Student: The site on this target, a bacterial cytokinin riboside 5'-monophosphate phosphoribohydrolase, mixes acidic, basic and nonpolar side chains across helices, loops and a strand. How does a nanobody match such varied chemistry?

The target sequence is: MAELKSLCVFCGSKSGDDGQFGETARALGEALAKNGTELVYGGGEKGLMGITASAARDAGGEVYGVIPRFLTEIEGILEDIHHEVVETMHERKMLMFDRSDAICALPGGIGTLEEIVELLSWRRLNLHRKPLILCNVEGYWHPFVTLLQHMVDRGFADPELMTDIVEVDGVEGVIPAATDRLLRHRV

The starting nanobody is: EVQLVESGGGLVQPGGSLRLSCAASGFTVSDVDMSWVRQAPGKGLEWIGEILYNGNTNYNPSLKSLVTISRDNSKNTLYLQMNSLRAEDTATYYCTALVNDGAGTYVYKYYWGQGTTVTVSS

Here is the predicted structure of the unmutated complex.
């Protein structure tokens, strides 16, 4: 039995401009299945979402998709996994969050960013202590980390903001970082 | 550059003891929180325990009577002492570190080594 039982993955409904993004998504899906960790994701079949979930399913892993009804045509629905259809984006995020032991962000667009920022804000308010792992594939998230540091430097955030997320360089660090942060006593 | 190199693995008989080492470079072991994790063949990752920057240790309750984590700051090295080894302790063992080196940002970055393999067998 894996100590990390479930991981929420936020990522793009597109694949981006670099094949490494898709390769990382596939590798993460496979790694979650091998580790015995359930993938909790947005339920869509497109982009990095679909690549991650397809890889986990095809490797024999458990996959739980959460998709709002109004997005089923836009993002599609991946076959042969468990789905939860909800009515709002808030319900989607809350169900994904509540079901998961930890959260990981792969590359994505504005929706992925919004999801990360909301959970980071909740952590700053002591509303949760779940690990937030930033998978910085090809440096994709560097501008975001720079923005967070800028807020600290300009006096709008405390330095502790920078300790609420953990960066990994690639897919091989995601499960170890999430597992380690979940069980550490200092955070 | 941050680097972690595990050593000390090998073949050991049931009931034996073994001490693993993790040589660290690119940061000072007493400045960060470090941990040991392991992965048995065909199993998920298992957390063994941690040593915090202040020297306090915490262990997986299922393993705490069998393992001790320590460090030697003069050698910049982390240790895992394992006793009363059993076949189920056969695994690859990794040390990990959360490092905030202060070089432009304060974000913690997670590092882990290549691992060292322990086989417990008659």
């Amino acid at each position: 039995m894996a100590e990390l039982k479930s991981l929420c993955v936020f990522c793009g409904s597109k694949s981006g401009d670099d094949g490494q993004f898709g390769e990382t998504a596939r590798a993460l899906g496979e790694a979650l299945a091998k580790n015995g960790t359930e993938l909790v994701y947005g339920g869509g079949e497109k982009g990095l979402m679909g690549i991650t979930a397809s890889a986990a399913r095809d490797a024999g892993g458990e996959v739980y998709g959460v998709i709002p009804r109004f997005l089923t045509e836009i993002e599609g629905i991946l076959e042969d996994i468990h789905h939860e259809v909800v009515e709002t984006m808030h319900e989607r995020k809350m169900l994904m969050f509540d079901r998961s032991d930890a959260i990981c962000a792969l590359p994505g667009g504005i929706g992925t960013l919004e999801e990360i920022v909301e959970l980071l804000s909740w952590r700053r308010l002591n509303l949760h202590r779940k690990p937030l792992i930033l998978c910085n594939v090809e440096g994709y998230w560097h501008p975001f980390v720079t923005l967070l540091q800028h807020m600290v430097d300009r006096g709008f955030a405390d330095p502790e903001l920078m300790t609420d997320i953990v960066e990994v360089d690639g897919v091989e660090g995601v499960i170890p970082a999430a597992t380690d942060r979940l069980l550490r006593h200092r955070v | 550059e941050v680097q972690l190199v595990e050593s000390g693995g090998g073949l050991v008989q049931p009931g034996g003891s073994l001490r693993l080492s993790c040589a660290a470079s690119g940061f000072t072991v007493s400045d960060v929180d470090m941990s040991w994790v392991r992965q048995a063949p065909g199993k998920g990752l298992e957390w063994i325990g941690e040593i915090l920057y202040n020297g306090n240790t915490n262990y997986n309750p299922s393993l705490k009577s069998l393992v001790t984590i320590s460090r030697d700051n003069s050698k910049n090295t982390l240790y895992l002492q394992m006793n009363s080894l059993r076949a189920e302790d056969t695994a690859t063992y990794y040390c990990t570190a959360l490092v905030n080196d202060g070089a432009g940002t304060y974000v913690y970055k997670y590092y882990w080594g290549q691992g060292t393999t322990v086989t417990v067998s008659s």

Tutor: We can compare each candidate with the reference, meaning the best design so far. All structures and binding effects here are computed predictions, not experimental findings. Residues are numbered sequentially along each chain, without an antibody numbering scheme, and every edit is in the binder.

Student: Glu50 in CDR2 forms a salt bridge with target Arg184 and a hydrogen bond to the backbone of target His185. Tell me if Glu50Thr compromises binding.

Tutor: Yes, predicted binding is severely compromised, and no reliable bound arrangement emerges. Threonine is short and neutral, so it probably cannot replace either interaction. The starting design remains the reference.

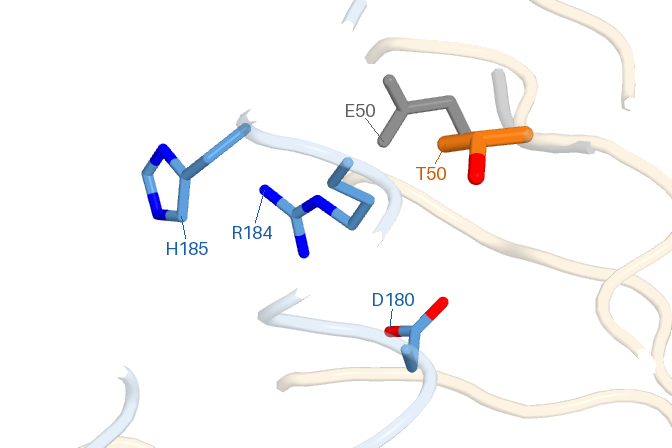
Glu50Thr beside target Asp180, Arg184 and His185, with the old side chain gray, the new one orange and target residues blue. In every panel, a dashed line is a polar contact in that particular model; the description keeps to bonds found in a majority of the models.

Student: Tyr53 in CDR2 rests against target Arg186, and Leu98 in CDR3 against target Val166 and Arg181. Consider Tyr53Arg/Leu98Val. Does it raise, lower, or preserve binding?

Tutor: It lowers predicted binding, so neither edit is kept. Arg53 finds no lasting partner, and Val98 reaches only Val166. Binder Thr105 also loses target Val145, and binder Tyr110 its hydrogen bond to target Asp180. Repulsion between arginines or the shorter side chain at 98 could be responsible, but this pair cannot separate them.

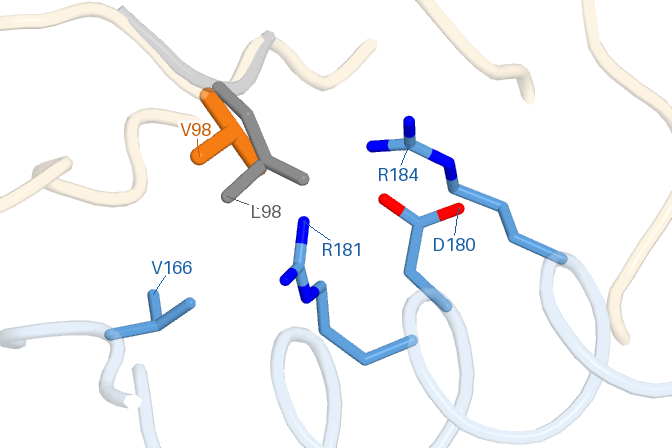
Leu98Val with target Val166, Asp180, Arg181 and Arg184.

Student: Leu52 in CDR2 has no consistent contact with the target. In the model, does Leu52Tyr tighten or loosen the complex?

Tutor: It greatly loosens the modelled complex, leaving the binder's placement uncertain, so leucine stays. No lost contact at 52 explains this. Perhaps the ring is too large for the space.

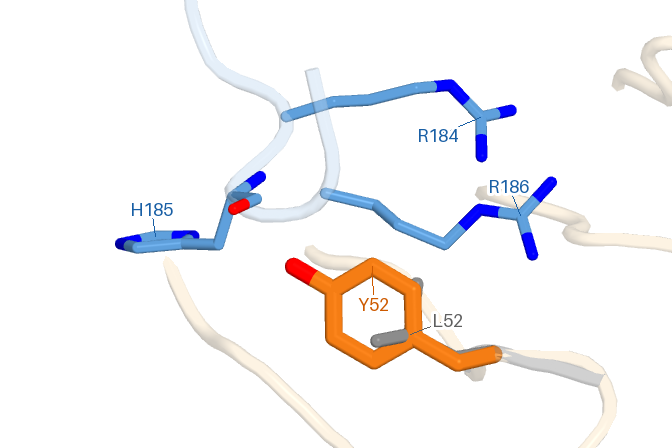
Leu52Tyr laid onto the reference pose, near target Arg184, His185 and Arg186.

Student: Back to binder Leu98, against target Val166 and Arg181. If we swap in Leu98Glu, does the binder hold on any differently?

Tutor: Yes, it is predicted to hold on far better. Glu98 keeps both contacts and adds salt bridges to target Arg181 and Arg184, while binder Trp47 and Asn60 pick up target Ala2. Glutamate's methylene groups likely preserve the packing while its carboxylate complements the arginines. This candidate becomes the reference.

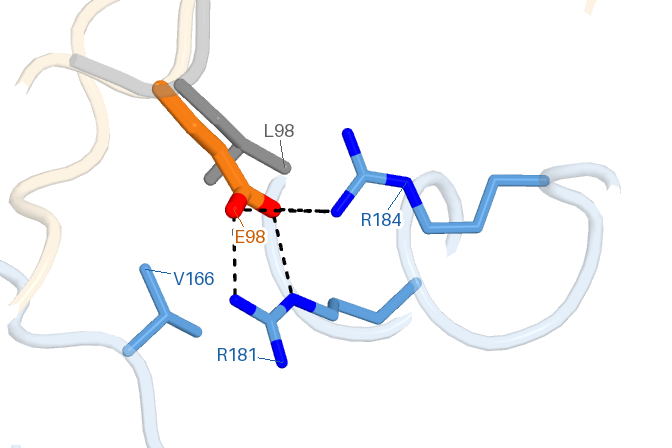
Leu98Glu with target Val166, Arg181 and Arg184.

Student: Asn58 in CDR2 lies against target His185. Tell me if Asn58Tyr compromises binding.

Tutor: Yes, predicted binding falls sharply, and we keep asparagine. There is no trustworthy complex to inspect, so crowding near His185 by the larger ring is only a guess.

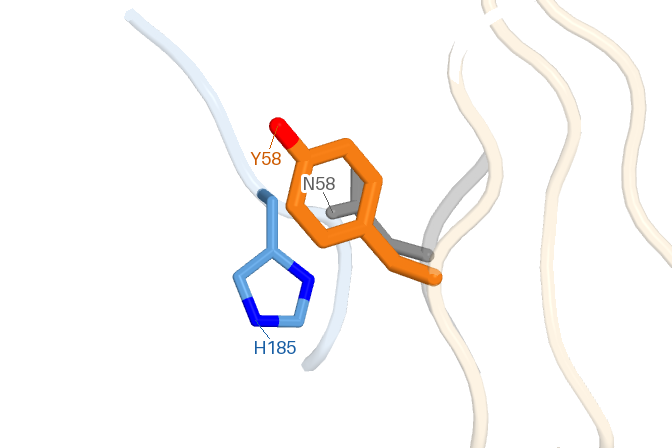
Asn58Tyr with target His185.

Student: Ala103 in CDR3 has no regular partner on the target. Does Ala103Tyr raise, lower, or preserve binding?

Tutor: It preserves predicted binding. Tyr103 reaches target His142, binder Tyr106 gains target Val152, and framework contacts shift from target Ala2 to Glu3. An extra contact apparently need not bring a net gain. The reference keeps alanine.

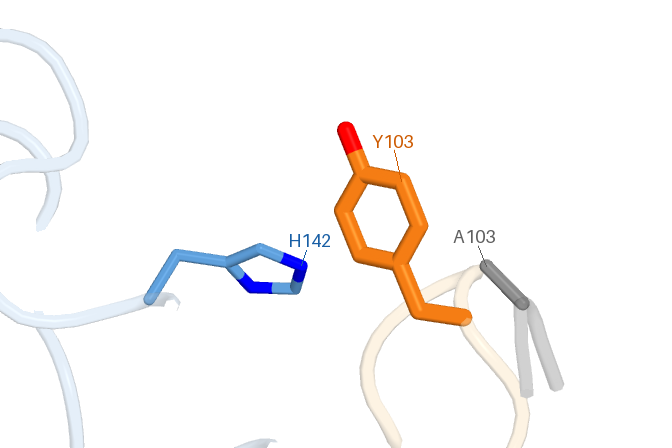
Ala103Tyr with target His142.

Student: Tyr106 in CDR3 hydrogen-bonds through its backbone to target Gln149. Does Tyr106Leu tighten or loosen the modelled complex?

Tutor: It tightens the modelled complex and joins Leu98Glu in the reference. Leu106 retains the backbone bond and settles against target Pro159 and Met162. Framework contacts again move from target Ala2 to Glu3. Either the nonpolar packing or the removal of an awkward ring could explain the gain.

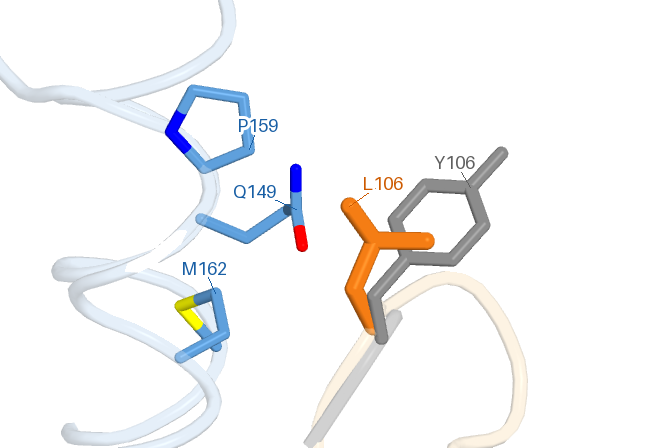
Tyr106Leu with target Gln149, Pro159 and Met162.

Student: Binder Glu98 touches target Val166 and pairs with Arg181 and Arg184. Tyr108 in CDR3 touches target Thr163 and bonds backbone to backbone with Glu167. With Glu98Leu/Tyr108Gln, does the binder hold on any differently?

Tutor: Yes, its predicted hold weakens, so the reference stands. Leu98 contacts Val166 and Arg181 without salt bridges, and Gln108 keeps the backbone bond but leaves Thr163. Losing the charge probably matters, given the earlier single edit at 98, but glutamine's share is unknown.

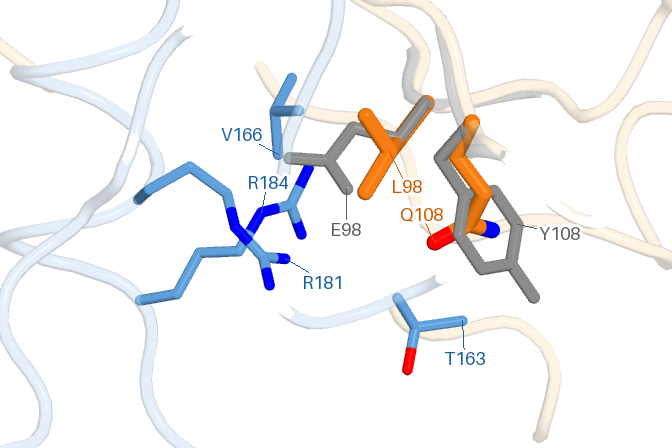
Glu98Leu/Tyr108Gln with target Thr163, Val166, Arg181 and Arg184.

Student: Binder Leu106 sits against target Pro159 and Met162, with its backbone bonded to Gln149. Tell me if Leu106Asn compromises binding.

Tutor: No, predicted binding is intact, although only the backbone bond survives. That suggests the earlier gain owes more to removing tyrosine than to leucine's packing. Asparagine offers no advantage, so Leu106 stays.

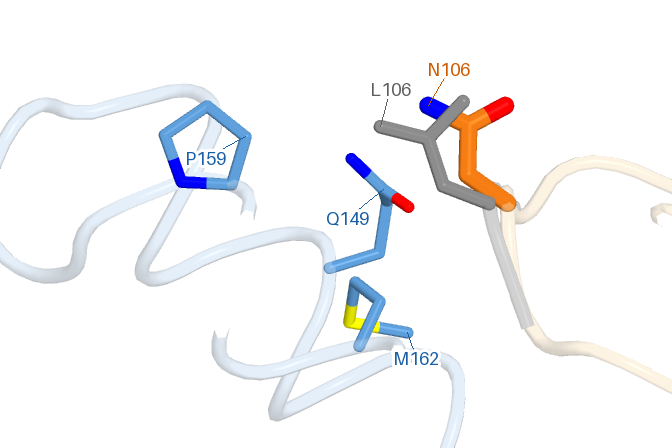
Leu106Asn with target Gln149, Pro159 and Met162.

Student: Binder Glu50 engages target Arg184 and His185, while Lys109 in CDR3 lies along target Glu167 and forms a salt bridge with Asp169. Consider Glu50Leu/Lys109Ile. Does it raise, lower, or preserve binding?

Tutor: It lowers computed binding and is set aside. Leu50 still touches Arg184 and Ile109 still touches Glu167, but both salt bridges and the His185 contacts disappear. Nonpolar contact seems a poor substitute for those polar interactions, though we cannot divide the loss between the edits.

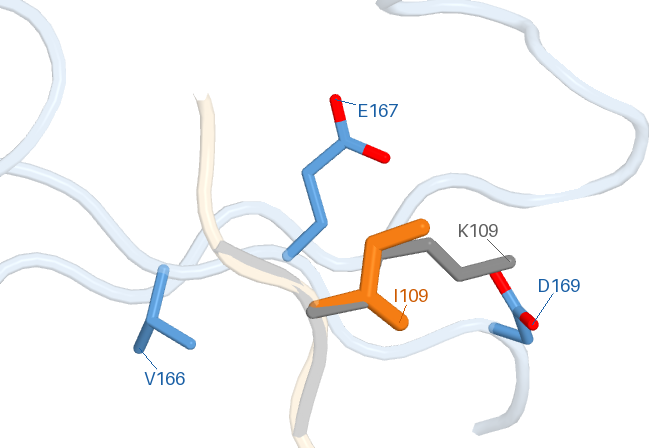
Lys109Ile with target Val166, Glu167 and Asp169.

Student: In CDR3, Tyr108 and Tyr110 both make backbone bonds with target Glu167. Tyr108 also touches target Thr163. Tyr110 covers target Pro176, Ala177 and Asp180, hydrogen-bonding to Asp180 and the Pro176 backbone. Does Tyr108Leu/Tyr110Phe tighten or loosen the complex?

Tutor: It tightens the modelled complex, and both edits enter the reference. The Glu167 bonds persist, and Leu108 still meets Thr163. Phe110 gives up the hydroxyl's hydrogen bonds and nestles against target Val168, Pro176 and Ala177. That nonpolar patch plausibly suits phenylalanine, but neither edit can take the credit alone.

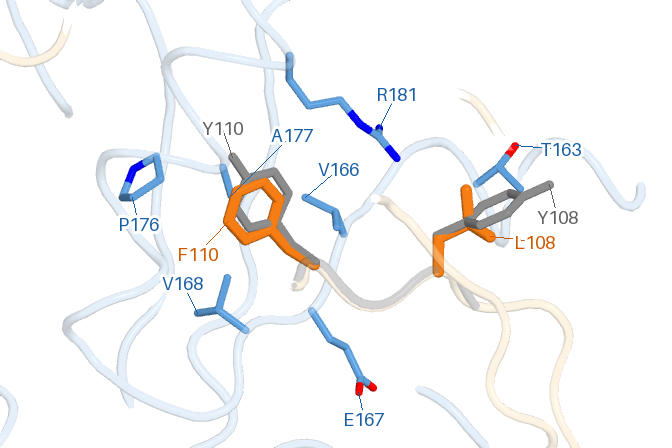
Tyr108Leu/Tyr110Phe with target Thr163, Glu167, Val168, Pro176 and Ala177.

Student: So binder Leu108 now touches target Thr163. If we swap in Leu108Val, does the binder hold on any differently?

Tutor: Not really; the predicted hold is much as before. Val108 trades Thr163 for target Val166 and keeps its backbone bond, while binder Thr96 loses its hydrogen bond to target Asp180. Either aliphatic side chain seems adequate here, and leucine remains.

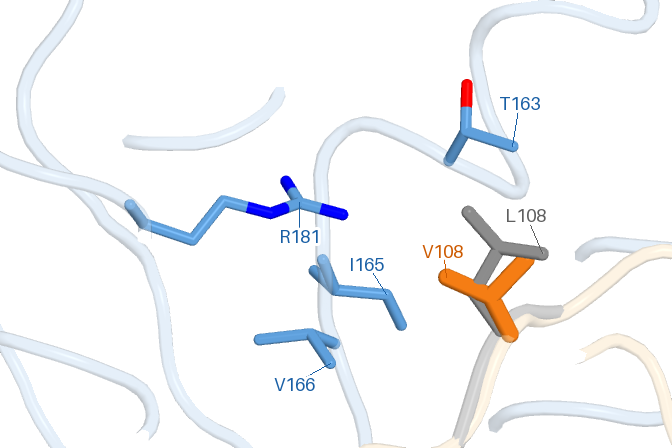
Leu108Val with target Thr163, Ile165, Val166 and Arg181.

Student: Binder Phe110 occupies the patch of target Val168, Pro176 and Ala177. Tell me if Phe110Arg compromises binding.

Tutor: Yes, the predicted loss is large, and the binder no longer has a well-defined position. Burying a charge against nonpolar residues is likely costly, and nearby target Arg181 may repel it. Phenylalanine stays.

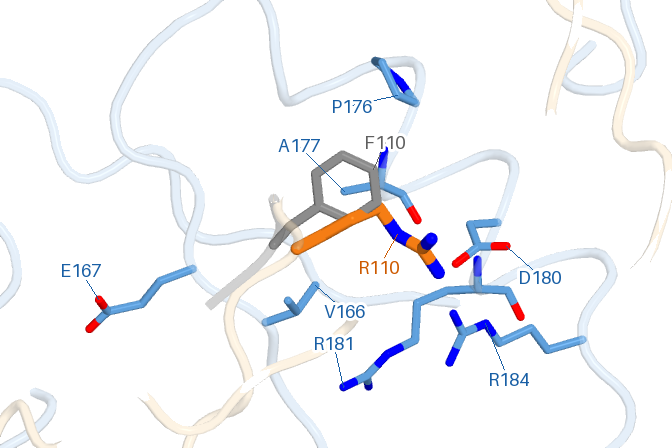
Phe110Arg laid onto the reference pose, near target Pro176, Ala177, Asp180 and Arg181.

Student: Binder Lys109 contacts target Glu167 and Asp169, forming a salt bridge with the latter. Does Lys109Arg raise, lower, or preserve binding?

Tutor: It preserves expected binding, even though Arg109 forms salt bridges with both acids. The charge is unchanged, so lysine may already supply most of the benefit. We keep it.

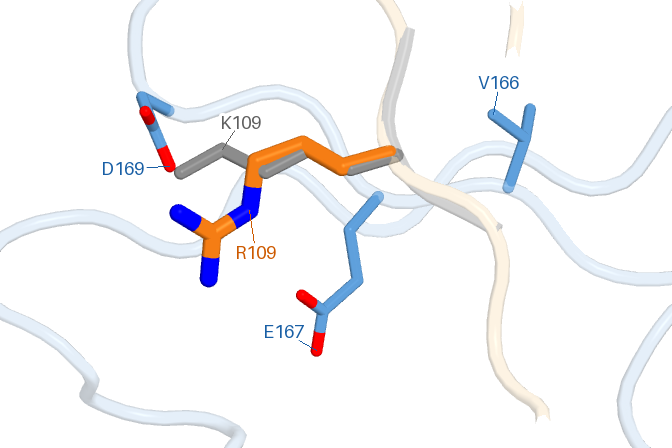
Lys109Arg with target Val166, Glu167 and Asp169.

Student: Return to binder Leu106, beside target Gln149, Pro159 and Met162. Does Leu106Gln tighten or loosen the complex?

Tutor: Neither; modelled binding is about the same, and leucine stays. Gln106 keeps the backbone bond and Met162, adds packing and a side-chain hydrogen bond with Gln149, and leaves Pro159. Binder Thr96 loses its bond to target Asp180. Leucine, asparagine and glutamine fare alike, which suggests that avoiding the bulky ring matters more than polarity.

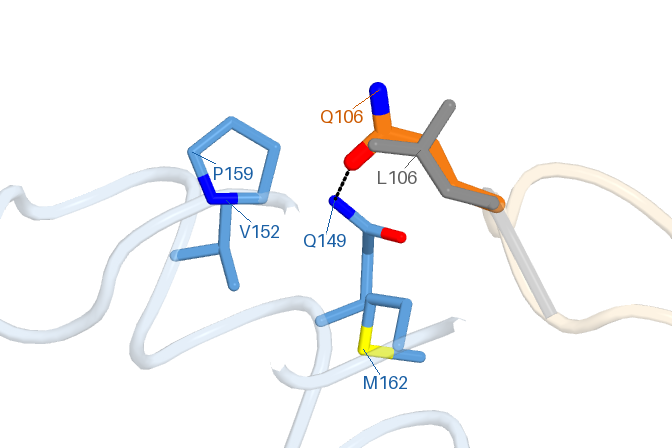
Leu106Gln with target Gln149, Val152, Pro159 and Met162.

Student: Binder Leu52 only grazes target His185 in this reference. With Leu52Thr, does the binder hold on any differently?

Tutor: Not really; the prediction is about the same, so the reference stands. Thr52 makes no persistent contact. Since threonine is tolerated and tyrosine is not, this position probably contributes little but has a size limit.

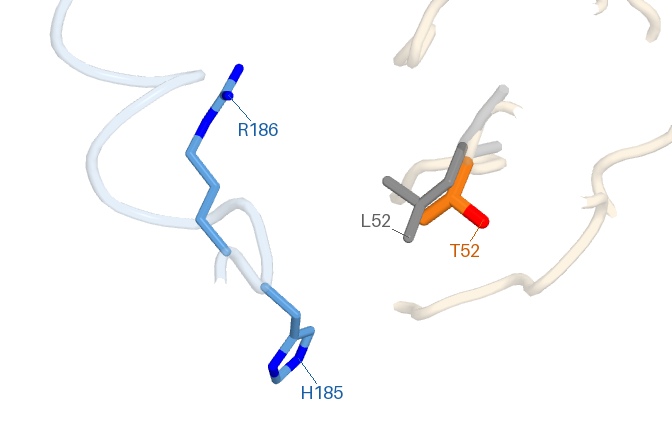
Leu52Thr with target His185 and Arg186.

Student: Ser35 in CDR1 hydrogen-bonds to target Asp180. Tell me if Ser35Gly compromises binding.

Tutor: No, computed binding is intact. Asp180 loses that bond and its contacts with binder Trp47 and Thr96. However, binder Phe110 now touches it, and binder Glu50 regains a salt bridge to target Arg184 that this reference lacks. These shifts may offset one another. Serine is retained.

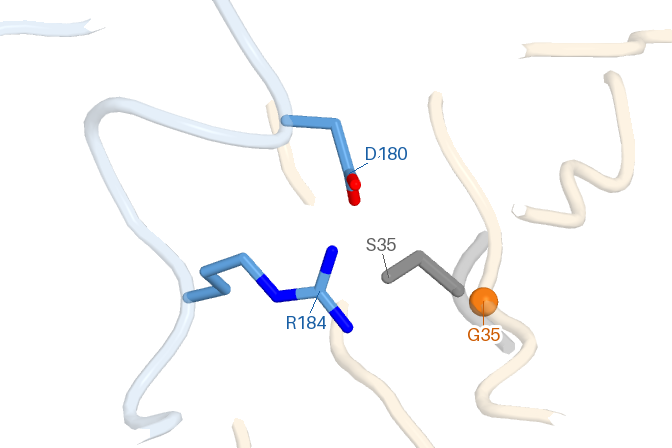
Ser35Gly with target Asp180 and Arg184.

Student: Binder Glu98 now touches target Val166 and pairs with Arg181, but also sits near the like-charged target Asp180. Consider Glu98Leu alone. Does it raise, lower, or preserve binding?

Tutor: It lowers predicted binding, so glutamate stays. Leu98 rests on target Val166 and Arg184 with no salt bridge. Binder Glu50 pairs with Arg184 again, and Asp180 exchanges its bond to binder Thr96 for contact with Phe110. Glutamate's attraction to Arg181 apparently outweighs any repulsion from Asp180.

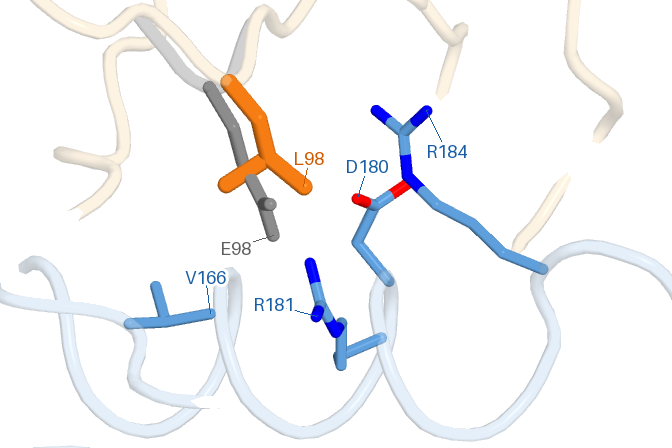
Glu98Leu with target Val166, Asp180, Arg181 and Arg184.

Student: Which design comes out best overall?

Tutor: The one carrying Leu98Glu/Tyr106Leu/Tyr108Leu/Tyr110Phe. It is predicted to bind far better than the start, with a confidently modelled interface.

Its sequence is: EVQLVESGGGLVQPGGSLRLSCAASGFTVSDVDMSWVRQAPGKGLEWIGEILYNGNTNYNPSLKSLVTISRDNSKNTLYLQMNSLRAEDTATYYCTAEVNDGAGTLVLKFYWGQGTTVTVSS

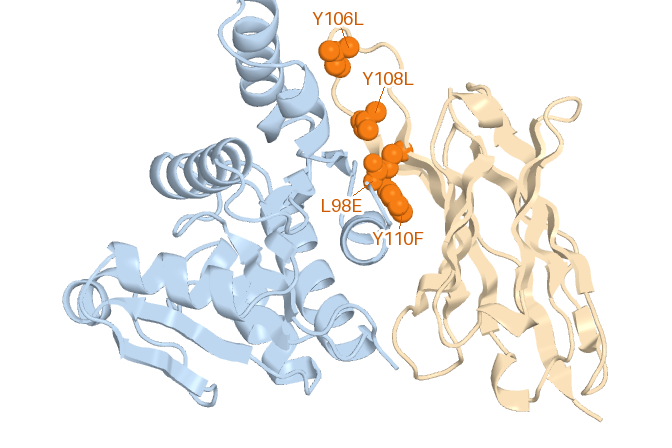
The whole final complex, with the target pale blue, the binder pale orange and side chains that differ from the start as orange spheres.

Student: What does this target want from a binder?

Tutor: The predictions favor a CDR3 that pairs with the target's strand, bonding the backbones of binder positions 108 and 110 to target Glu167. Around that anchor, they favor glutamate at 98 facing target Arg181, lysine or arginine at 109 beside target Asp169, and phenylalanine at 110 on the nonpolar patch. Leucine or valine serves at 108, and leucine, asparagine or glutamine at 106.

In CDR2, they favor keeping Glu50 against target Arg184 and His185. Framework Leu45, Trp47 and Trp112 also cover the target helix that runs through Pro176 and Asp180, though no candidate tests them.

They disfavor tyrosine at binder positions 52, 58 and 106, threonine at 50, arginine at 110 and loss of the acid at 98. Overall, they reward matching local charge and available space more than simply adding contacts.